Q: How does an antibody grip a site that mixes lysines and arginines with acidic side chains and exposed loop backbone? The target is human Rho GTPase-activating protein 6 (ARHGAP6).

Target sequence: LSLNPIYRQVPRLVDSCCQHLEKHGLQTVGIFRVGSSKKRVRQLREEFDRGIDVSLEEEHSVHDVAALLKEFLRDMPDPLLTRELYTAFINTLLLEPEEQLGTLQLLIYLLPPCNCDTLHRLLQFLSIVARHADDNISKDGQEVTGNKMTSLNLATIFGPNLLHKQKSSDKEFSVQSSARAEESTAIIAVVQKMIENYEALF

Starting Fv: VH: EVQLVQSGAEVKKPGESLKISCKGSGYSFTNYWIGWVRQMPGKGLEWMGIIYPGDSYTRYSPSFQGQVTISADKSISTAYLQWSSLKASDTAMYYCARTPYDEYSTYWFDYWGQGTLVTVSS VL: QSVLTQPPSVSGAPGQRVTISCTGSSSNIGAGYDVHWYQQLPGTAPKLLIYGNSNRPSGVPDRFSGSKSGTSASLAITGLQSEDEADYYCQSYDSSLSAYVFGGGTKLTVL

The two are predicted to dock like this:
């Protein structure tokens, strides 16, 4: 294997959504948890699927773009972190804390190269969203409302879509099966750790 | 069977605190939103706010921000609506309701509690 | 005040068709957000009737139907029955308020 053959294989949809949300959505309260138009999201998805040169513009709702990103990750035939590595990812939580990040780093290296590049892009984006969660004061002394999306909140939303045993389907995710509920705490904890430690993992 | 069972009716005086509850059963409590809806006597439905018990993320309607506290204790599958100081205008029926998970966050309330009547008078 | 406008009342005779309108704006229904409908029988909690503009949950008869066009939505009830006498509410999301909003409600009387 060459040293850098495919580090930039990020689906255009993922990179475009992340760019748009980094530009327009970082101060949007409840990003990823506010209603969107299923019709508009489906239309955007179809455009990306056809390979059309889609340009996400300011008039595209950040909530539609957020939903599009979530939908894409949910609908992957194999989750981004892969079913093959599910148990290995979950079991990192059983290791001593000082071993956990190093083990996560190795597991990420074992992903298919496009999955690794996509995860890199996604975690970079999610870490940026989490850094804008809290309210702050601008240089002008004005209050700036944070987006209220902590690393825990983001892991809760994205975790089950990135790492699960079950097939990704609308039916299974819409019903919230018992098997998914049993998995969720550990999955969320792993993804939260990845978001919080993004720079150390890559 | 999905059920949302709310605490019983309350009669209170202005200035008193109150916490009412909504216990969910028959489903994975932490994987569904719980919303609170007010219905004043003879009036329509008003969305007050919503909580995701899995991570305690809460949103409030602007009309209710700062007026109430929404919380949950996932260990007992229970959501709460709380006032620190009741007003006579808080006299109403209060419903909790569940929202299915949806990547589009198009919240519709598929199951409702029976309601808790709160009466605030001197 | 209600962001979504419904007629305060409608009436119909048994077997007839009635419609209940839900008028919004460009910040809610007109922005493409879904409309949901609830039935509230006298003295009871609301019950989901229609979700996602036109979908019926299990147990809701097909004589209830929903539609959406432009900034408005409509609930149609055909084959009207005495047990349909209730209050009906629409619901959507409003982006300018950052809030989920209900219509003011419509009282259906069966004559």

A: It has to accommodate those charges and replace the hydrogen bonds that water gives the backbone. All structures and binding outcomes here are computed, and none is experimentally tested. Numbering runs sequentially along each chain, and residues not marked heavy-chain or light-chain are the target's.

Q: Heavy-chain N31 touches Q176, heavy-chain D55 and E103 form salt bridges with the target's R33 and R74 respectively, and heavy-chain S105 rests against R33 and V34. How would heavy-chain N31→S/D55→Q/E103→Q/S105→M change engagement?

A: It greatly weakens predicted engagement, and no reliable pose emerges. Removing two salt bridges is a plausible cause, but no change is isolated.

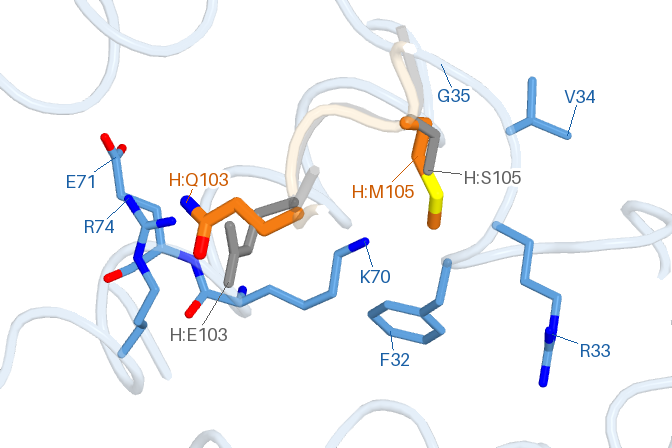
Heavy-chain E103→Q/S105→M near R33, V34, K70 and R74, with old side chains gray, new ones orange and target residues blue. These views use one predicted model apiece and draw its polar contacts as dashes; only those that persist from model to model count as bonds in the text.

Q: Heavy-chain D102 has no stable contact, heavy-chain S105 touches R33 and V34, and heavy-chain T106 grazes S36. Does heavy-chain D102→S/S105→E/T106→S give better affinity than the start?

A: No, much poorer predicted affinity. The glutamate only skims V34 through S36, and neither serine engages. Heavy-chain Y104 loses its hold on S36 and V41, which may explain the drop.

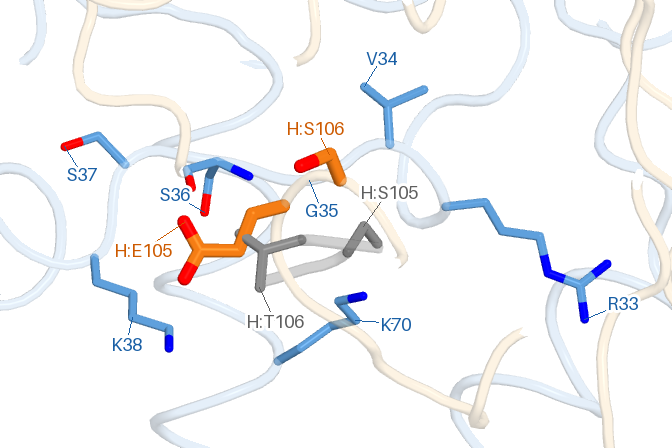
Heavy-chain S105→E/T106→S beside target residues R33 through K38.

Q: Would heavy-chain D102→E/T106→S, replacing that idle aspartate and the threonine near S36, damage the interface?

A: Yes, binding is expected to suffer. The glutamate just reaches Q176 and the serine finds no partner. The pose shifts and heavy-chain Y104 loses a hydrogen bond to S36, suggesting that these positions help seat their loop.

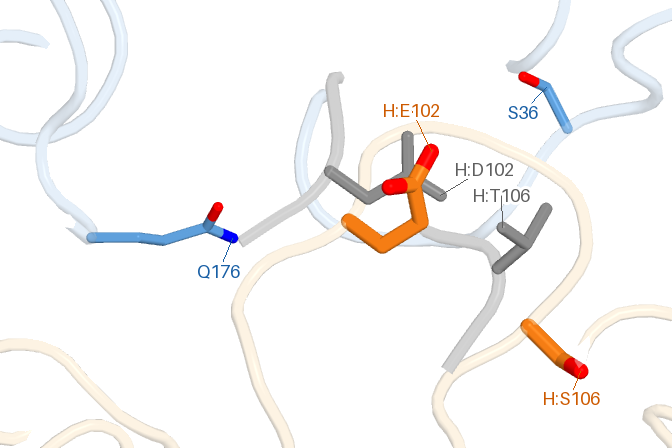
Heavy-chain D102→E/T106→S with S36 and Q176.

Q: Heavy-chain T106 brushes S36, while heavy-chain W108 and light-chain S95 lack lasting contacts. Does heavy-chain T106→S/W108→Y with light-chain S95→D raise, lower or preserve binding?

A: It lowers predicted binding sharply. Only the aspartate engages, pairing with R40, while heavy-chain E103 and S105 lose packing against the target's R74 and V34. Those losses may outweigh the new salt bridge.

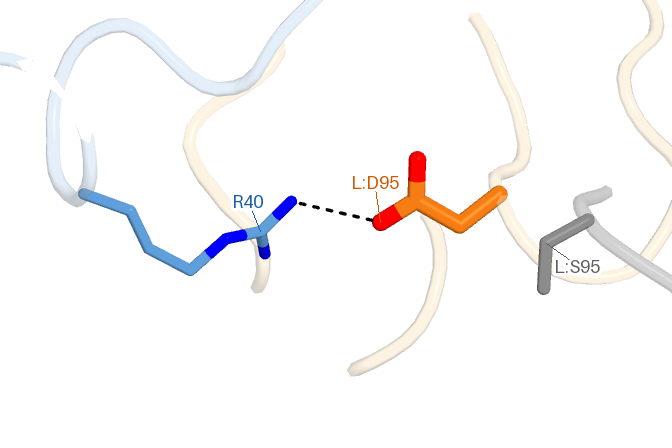
Light-chain S95→D with R40.

Q: Is heavy-chain T106→D alone, at that glancing contact with S36, worse than the running best?

A: Yes, it is predicted to be slightly worse, so the start stays. The aspartate lies against K38 and forms a salt bridge, which perhaps fails to repay the cost of stripping water from both charges.

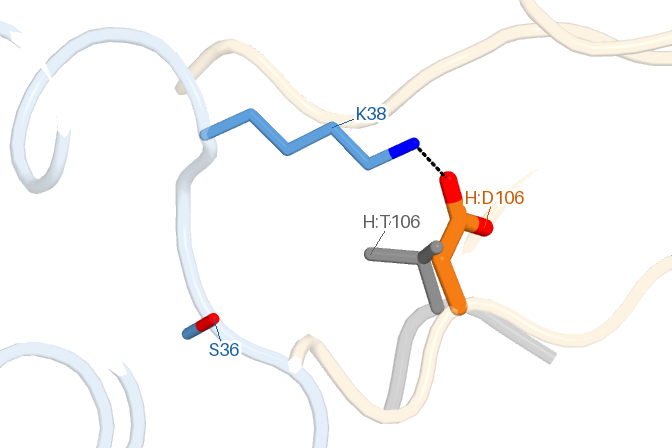
Heavy-chain T106→D with S36 and K38.

Q: Heavy-chain P100 and light-chain S95 have no firm partners. Heavy-chain Y101 skims I157 and N161, heavy-chain S105 meets R33 and V34, and heavy-chain T106 grazes S36. How would heavy-chain P100→S/Y101→W/S105→E/T106→S with light-chain S95→D change engagement?

A: It strengthens predicted engagement, and all five changes enter the running best. In a shifted pose, heavy-chain S100 hydrogen-bonds to S178, and heavy-chain W101 pairs backbones with S177 while covering S178 and A181. Heavy-chain E105 lies along F32 through V34 and forms a salt bridge with K70. The other two make no stable contact.

Three of these changes also appear in losing designs, so their value may depend on the loop's shape, which removing a proline could alter. None earns individual credit.

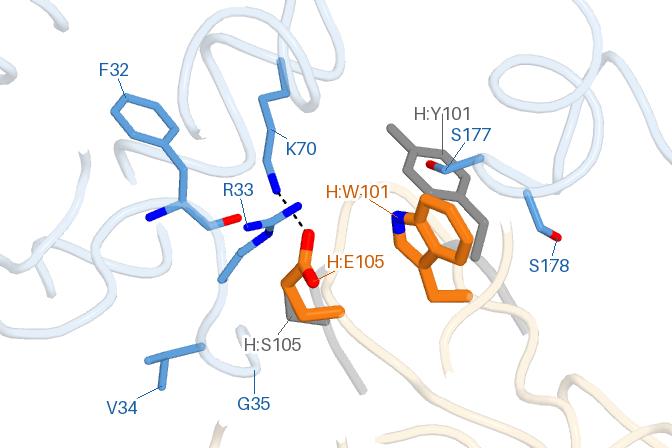
Heavy-chain Y101→W/S105→E with R33, V34, K70, S177 and S178.

Q: Heavy-chain W101 now covers S177, S178 and A181, while heavy-chain S106 and light-chain S98 are unengaged. Does heavy-chain W101→Y/S106→L with light-chain S98→Y give better affinity than the running best?

A: No, slightly poorer modelled affinity. The leucine meets G35 and light-chain Y98 meets V34, but heavy-chain Y101 only brushes V175, and contacts with E182 disappear. A looser hold on that helix may be responsible.

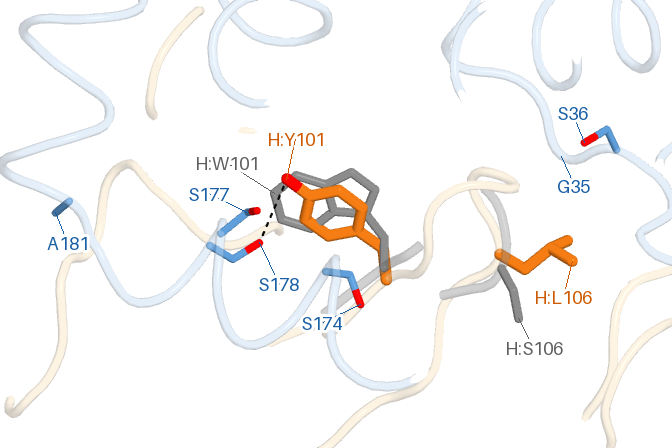
Heavy-chain W101→Y/S106→L with G35, S177, S178 and A181.

Q: Would just heavy-chain W101→Y with light-chain S98→Y, replacing the same helix-contacting tryptophan and free serine, damage the interface?

A: No, binding is expected to hold, and the running best stays. Heavy-chain Y101 makes backbone hydrogen bonds with S177 and S178, and light-chain Y98 touches V34. This points to the leucine as the previous design's small liability.

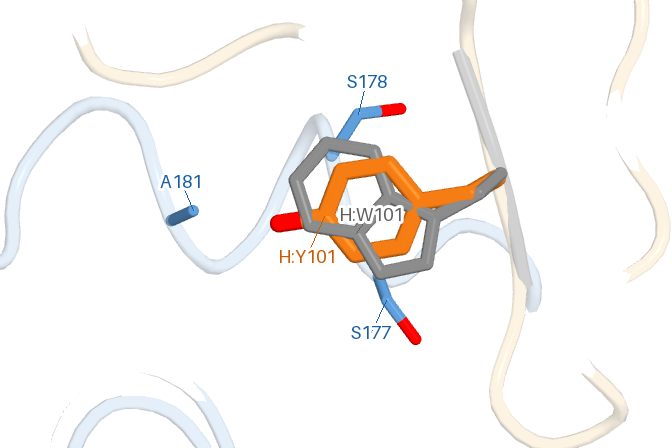
Heavy-chain W101→Y with S177, S178 and A181.

Q: Heavy-chain N31 rests on A181 and E182, and heavy-chain W101 on S177, S178 and A181. Does heavy-chain N31→D/W101→Y raise, lower or preserve binding?

A: It lowers computed binding slightly. The aspartate hardly reaches S177 and A181, the tyrosine disengages, and heavy-chain Y32 loses S178 and E182. Repulsion between the aspartate and E182 is plausible, though that change is not isolated.

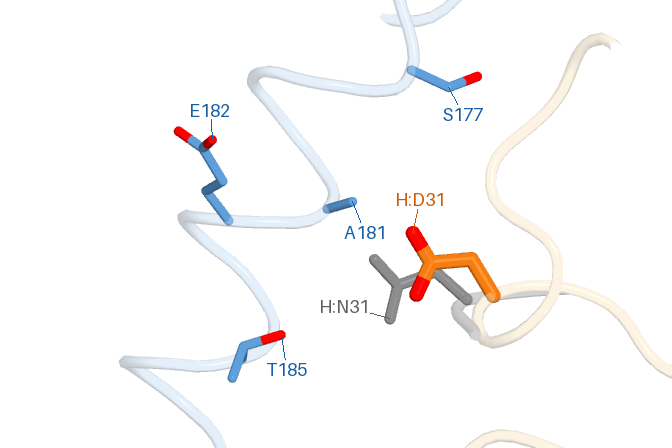
Heavy-chain N31→D with S177, A181 and E182.

Q: Is heavy-chain N31→T, at the same contact with A181 and E182, worse than the running best?

A: No, it is predicted to be equivalent and is not carried forward. Threonine keeps both contacts, so another small neutral side chain seems to serve.

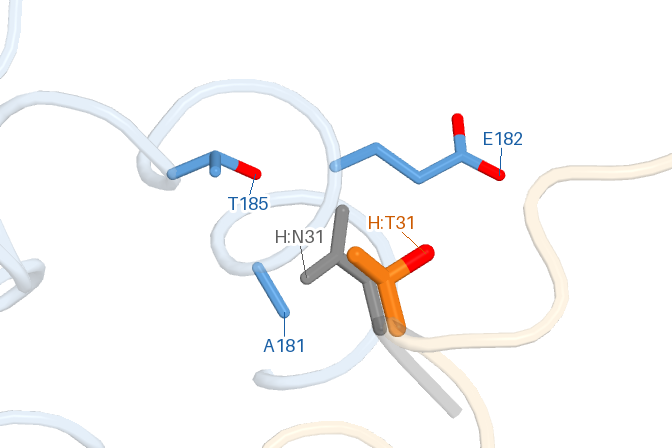
Heavy-chain N31→T with A181, E182 and T185.

Q: Heavy-chain E103 lies against K70 and R74 and hydrogen-bonds to K70, N161 and S177, while heavy-chain S106 has no partner. How would heavy-chain E103→M/S106→H change engagement?

A: It slightly strengthens predicted engagement, and both changes are kept. Methionine retains the backbone bond to K70 and rests on K70, E71 and R74, whose hydrocarbon stems may suit a nonpolar neighbor. Histidine bonds to the S36 backbone and leans on K38. Either change could supply the gain.

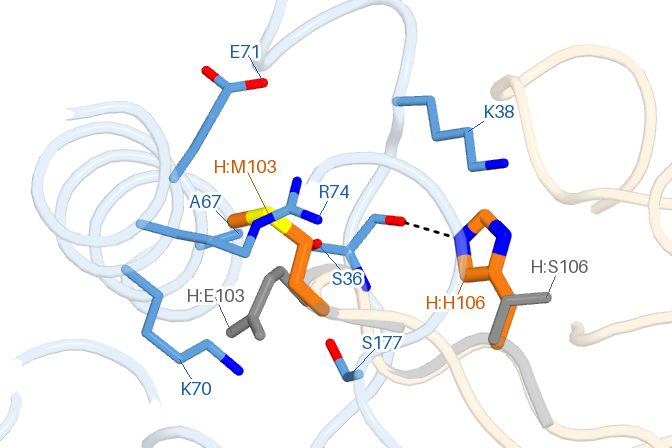
Heavy-chain E103→M/S106→H with S36, K38, K70, E71 and R74.

Q: With that methionine against K70, E71 and R74, does heavy-chain M103→I give better affinity?

A: No, about equal predicted affinity, so methionine stays. Isoleucine keeps those contacts and adds V175, suggesting that either nonpolar shape fits.

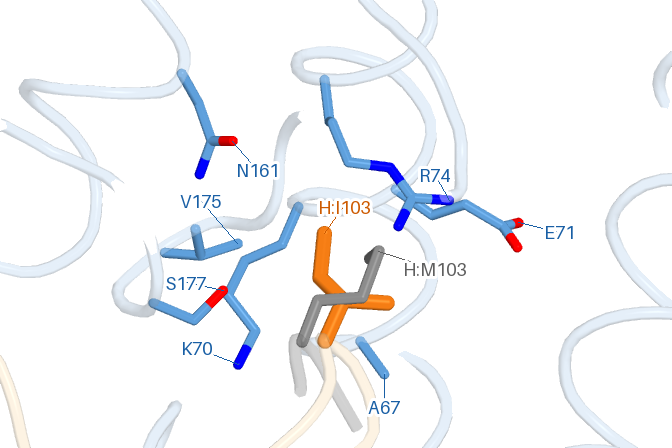
Heavy-chain M103→I with K70, E71, R74 and V175.

Q: Heavy-chain N31 now touches A181 and bonds to its backbone, and heavy-chain M103 still meets K70, E71 and R74. Would heavy-chain N31→S/M103→I damage the interface?

A: No, binding is expected to benefit slightly, and both changes join the running best. Serine sits against E182, while isoleucine touches K70 and R74 and bonds through its backbone to K70 and S177. Since isoleucine alone is neutral, serine probably tips the balance in this pairing, though the contacts do not clearly show why.

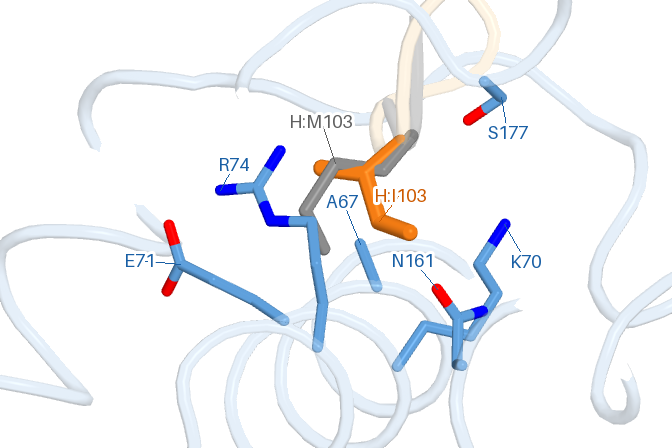
Heavy-chain M103→I with K70, R74 and S177.

Q: Heavy-chain Y104 nestles among K38, V41 and E71 and hydrogen-bonds to S36, R42 and E71. Does heavy-chain Y104→D raise, lower or preserve binding?

A: It lowers predicted binding drastically, leaving no trustworthy pose. Aspartate probably cannot fill the ring's space, and it would put a negative charge near E71.

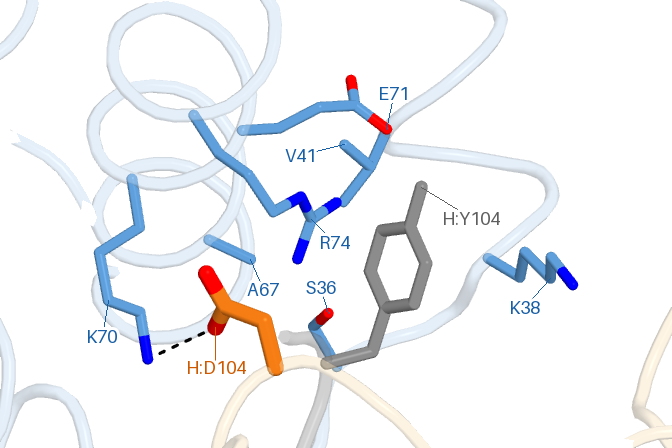
Heavy-chain Y104→D with S36, K38, V41 and E71.

Q: Which design is best overall?

A: It carries heavy-chain N31→S/P100→S/Y101→W/E103→I/S105→E/T106→H and light-chain S95→D. It is predicted to bind far better than the start, with a confidently modelled interface.

Its sequence: VH: EVQLVQSGAEVKKPGESLKISCKGSGYSFTSYWIGWVRQMPGKGLEWMGIIYPGDSYTRYSPSFQGQVTISADKSISTAYLQWSSLKASDTAMYYCARTSWDIYEHYWFDYWGQGTLVTVSS VL: QSVLTQPPSVSGAPGQRVTISCTGSSSNIGAGYDVHWYQQLPGTAPKLLIYGNSNRPSGVPDRFSGSKSGTSASLAITGLQSEDEADYYCQSYDDSLSAYVFGGGTKLTVL

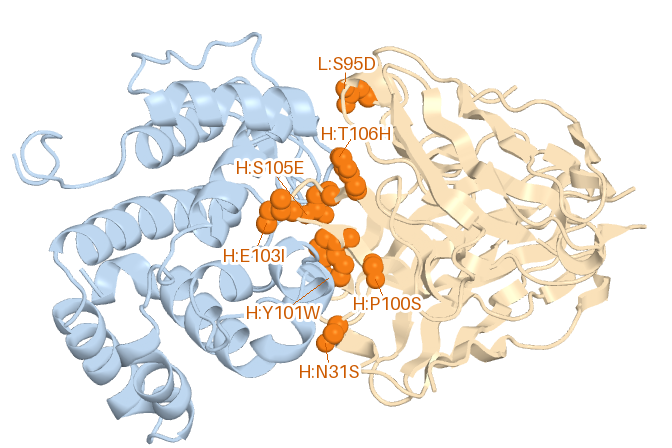
The whole final complex, with the target pale blue, the binder pale orange and side chains that differ from the start as orange spheres.

Q: What does this target want from a binder?

A: The predictions favor an interface centered on the third heavy-chain binding loop, with heavy-chain Y104 among K38, V41 and E71. Around it they favor an aromatic at heavy-chain 101 against S177 and S178, methionine or isoleucine at heavy-chain 103 along K70 and R74, and a small neutral residue at heavy-chain 31 beside E182. Heavy-chain S100 and H106 add hydrogen bonds, though their support comes only from combined changes.

Acids meet the basic residues in the best model: heavy-chain D55 with R33, heavy-chain E105 with K70, light-chain D34 with K38, and light-chain D95 with R40. Yet an extra salt bridge does not guarantee a gain. The predictions argue strongly against aspartate at heavy-chain 104, mildly against aspartate or leucine at heavy-chain 106, and tentatively against aspartate at heavy-chain 31.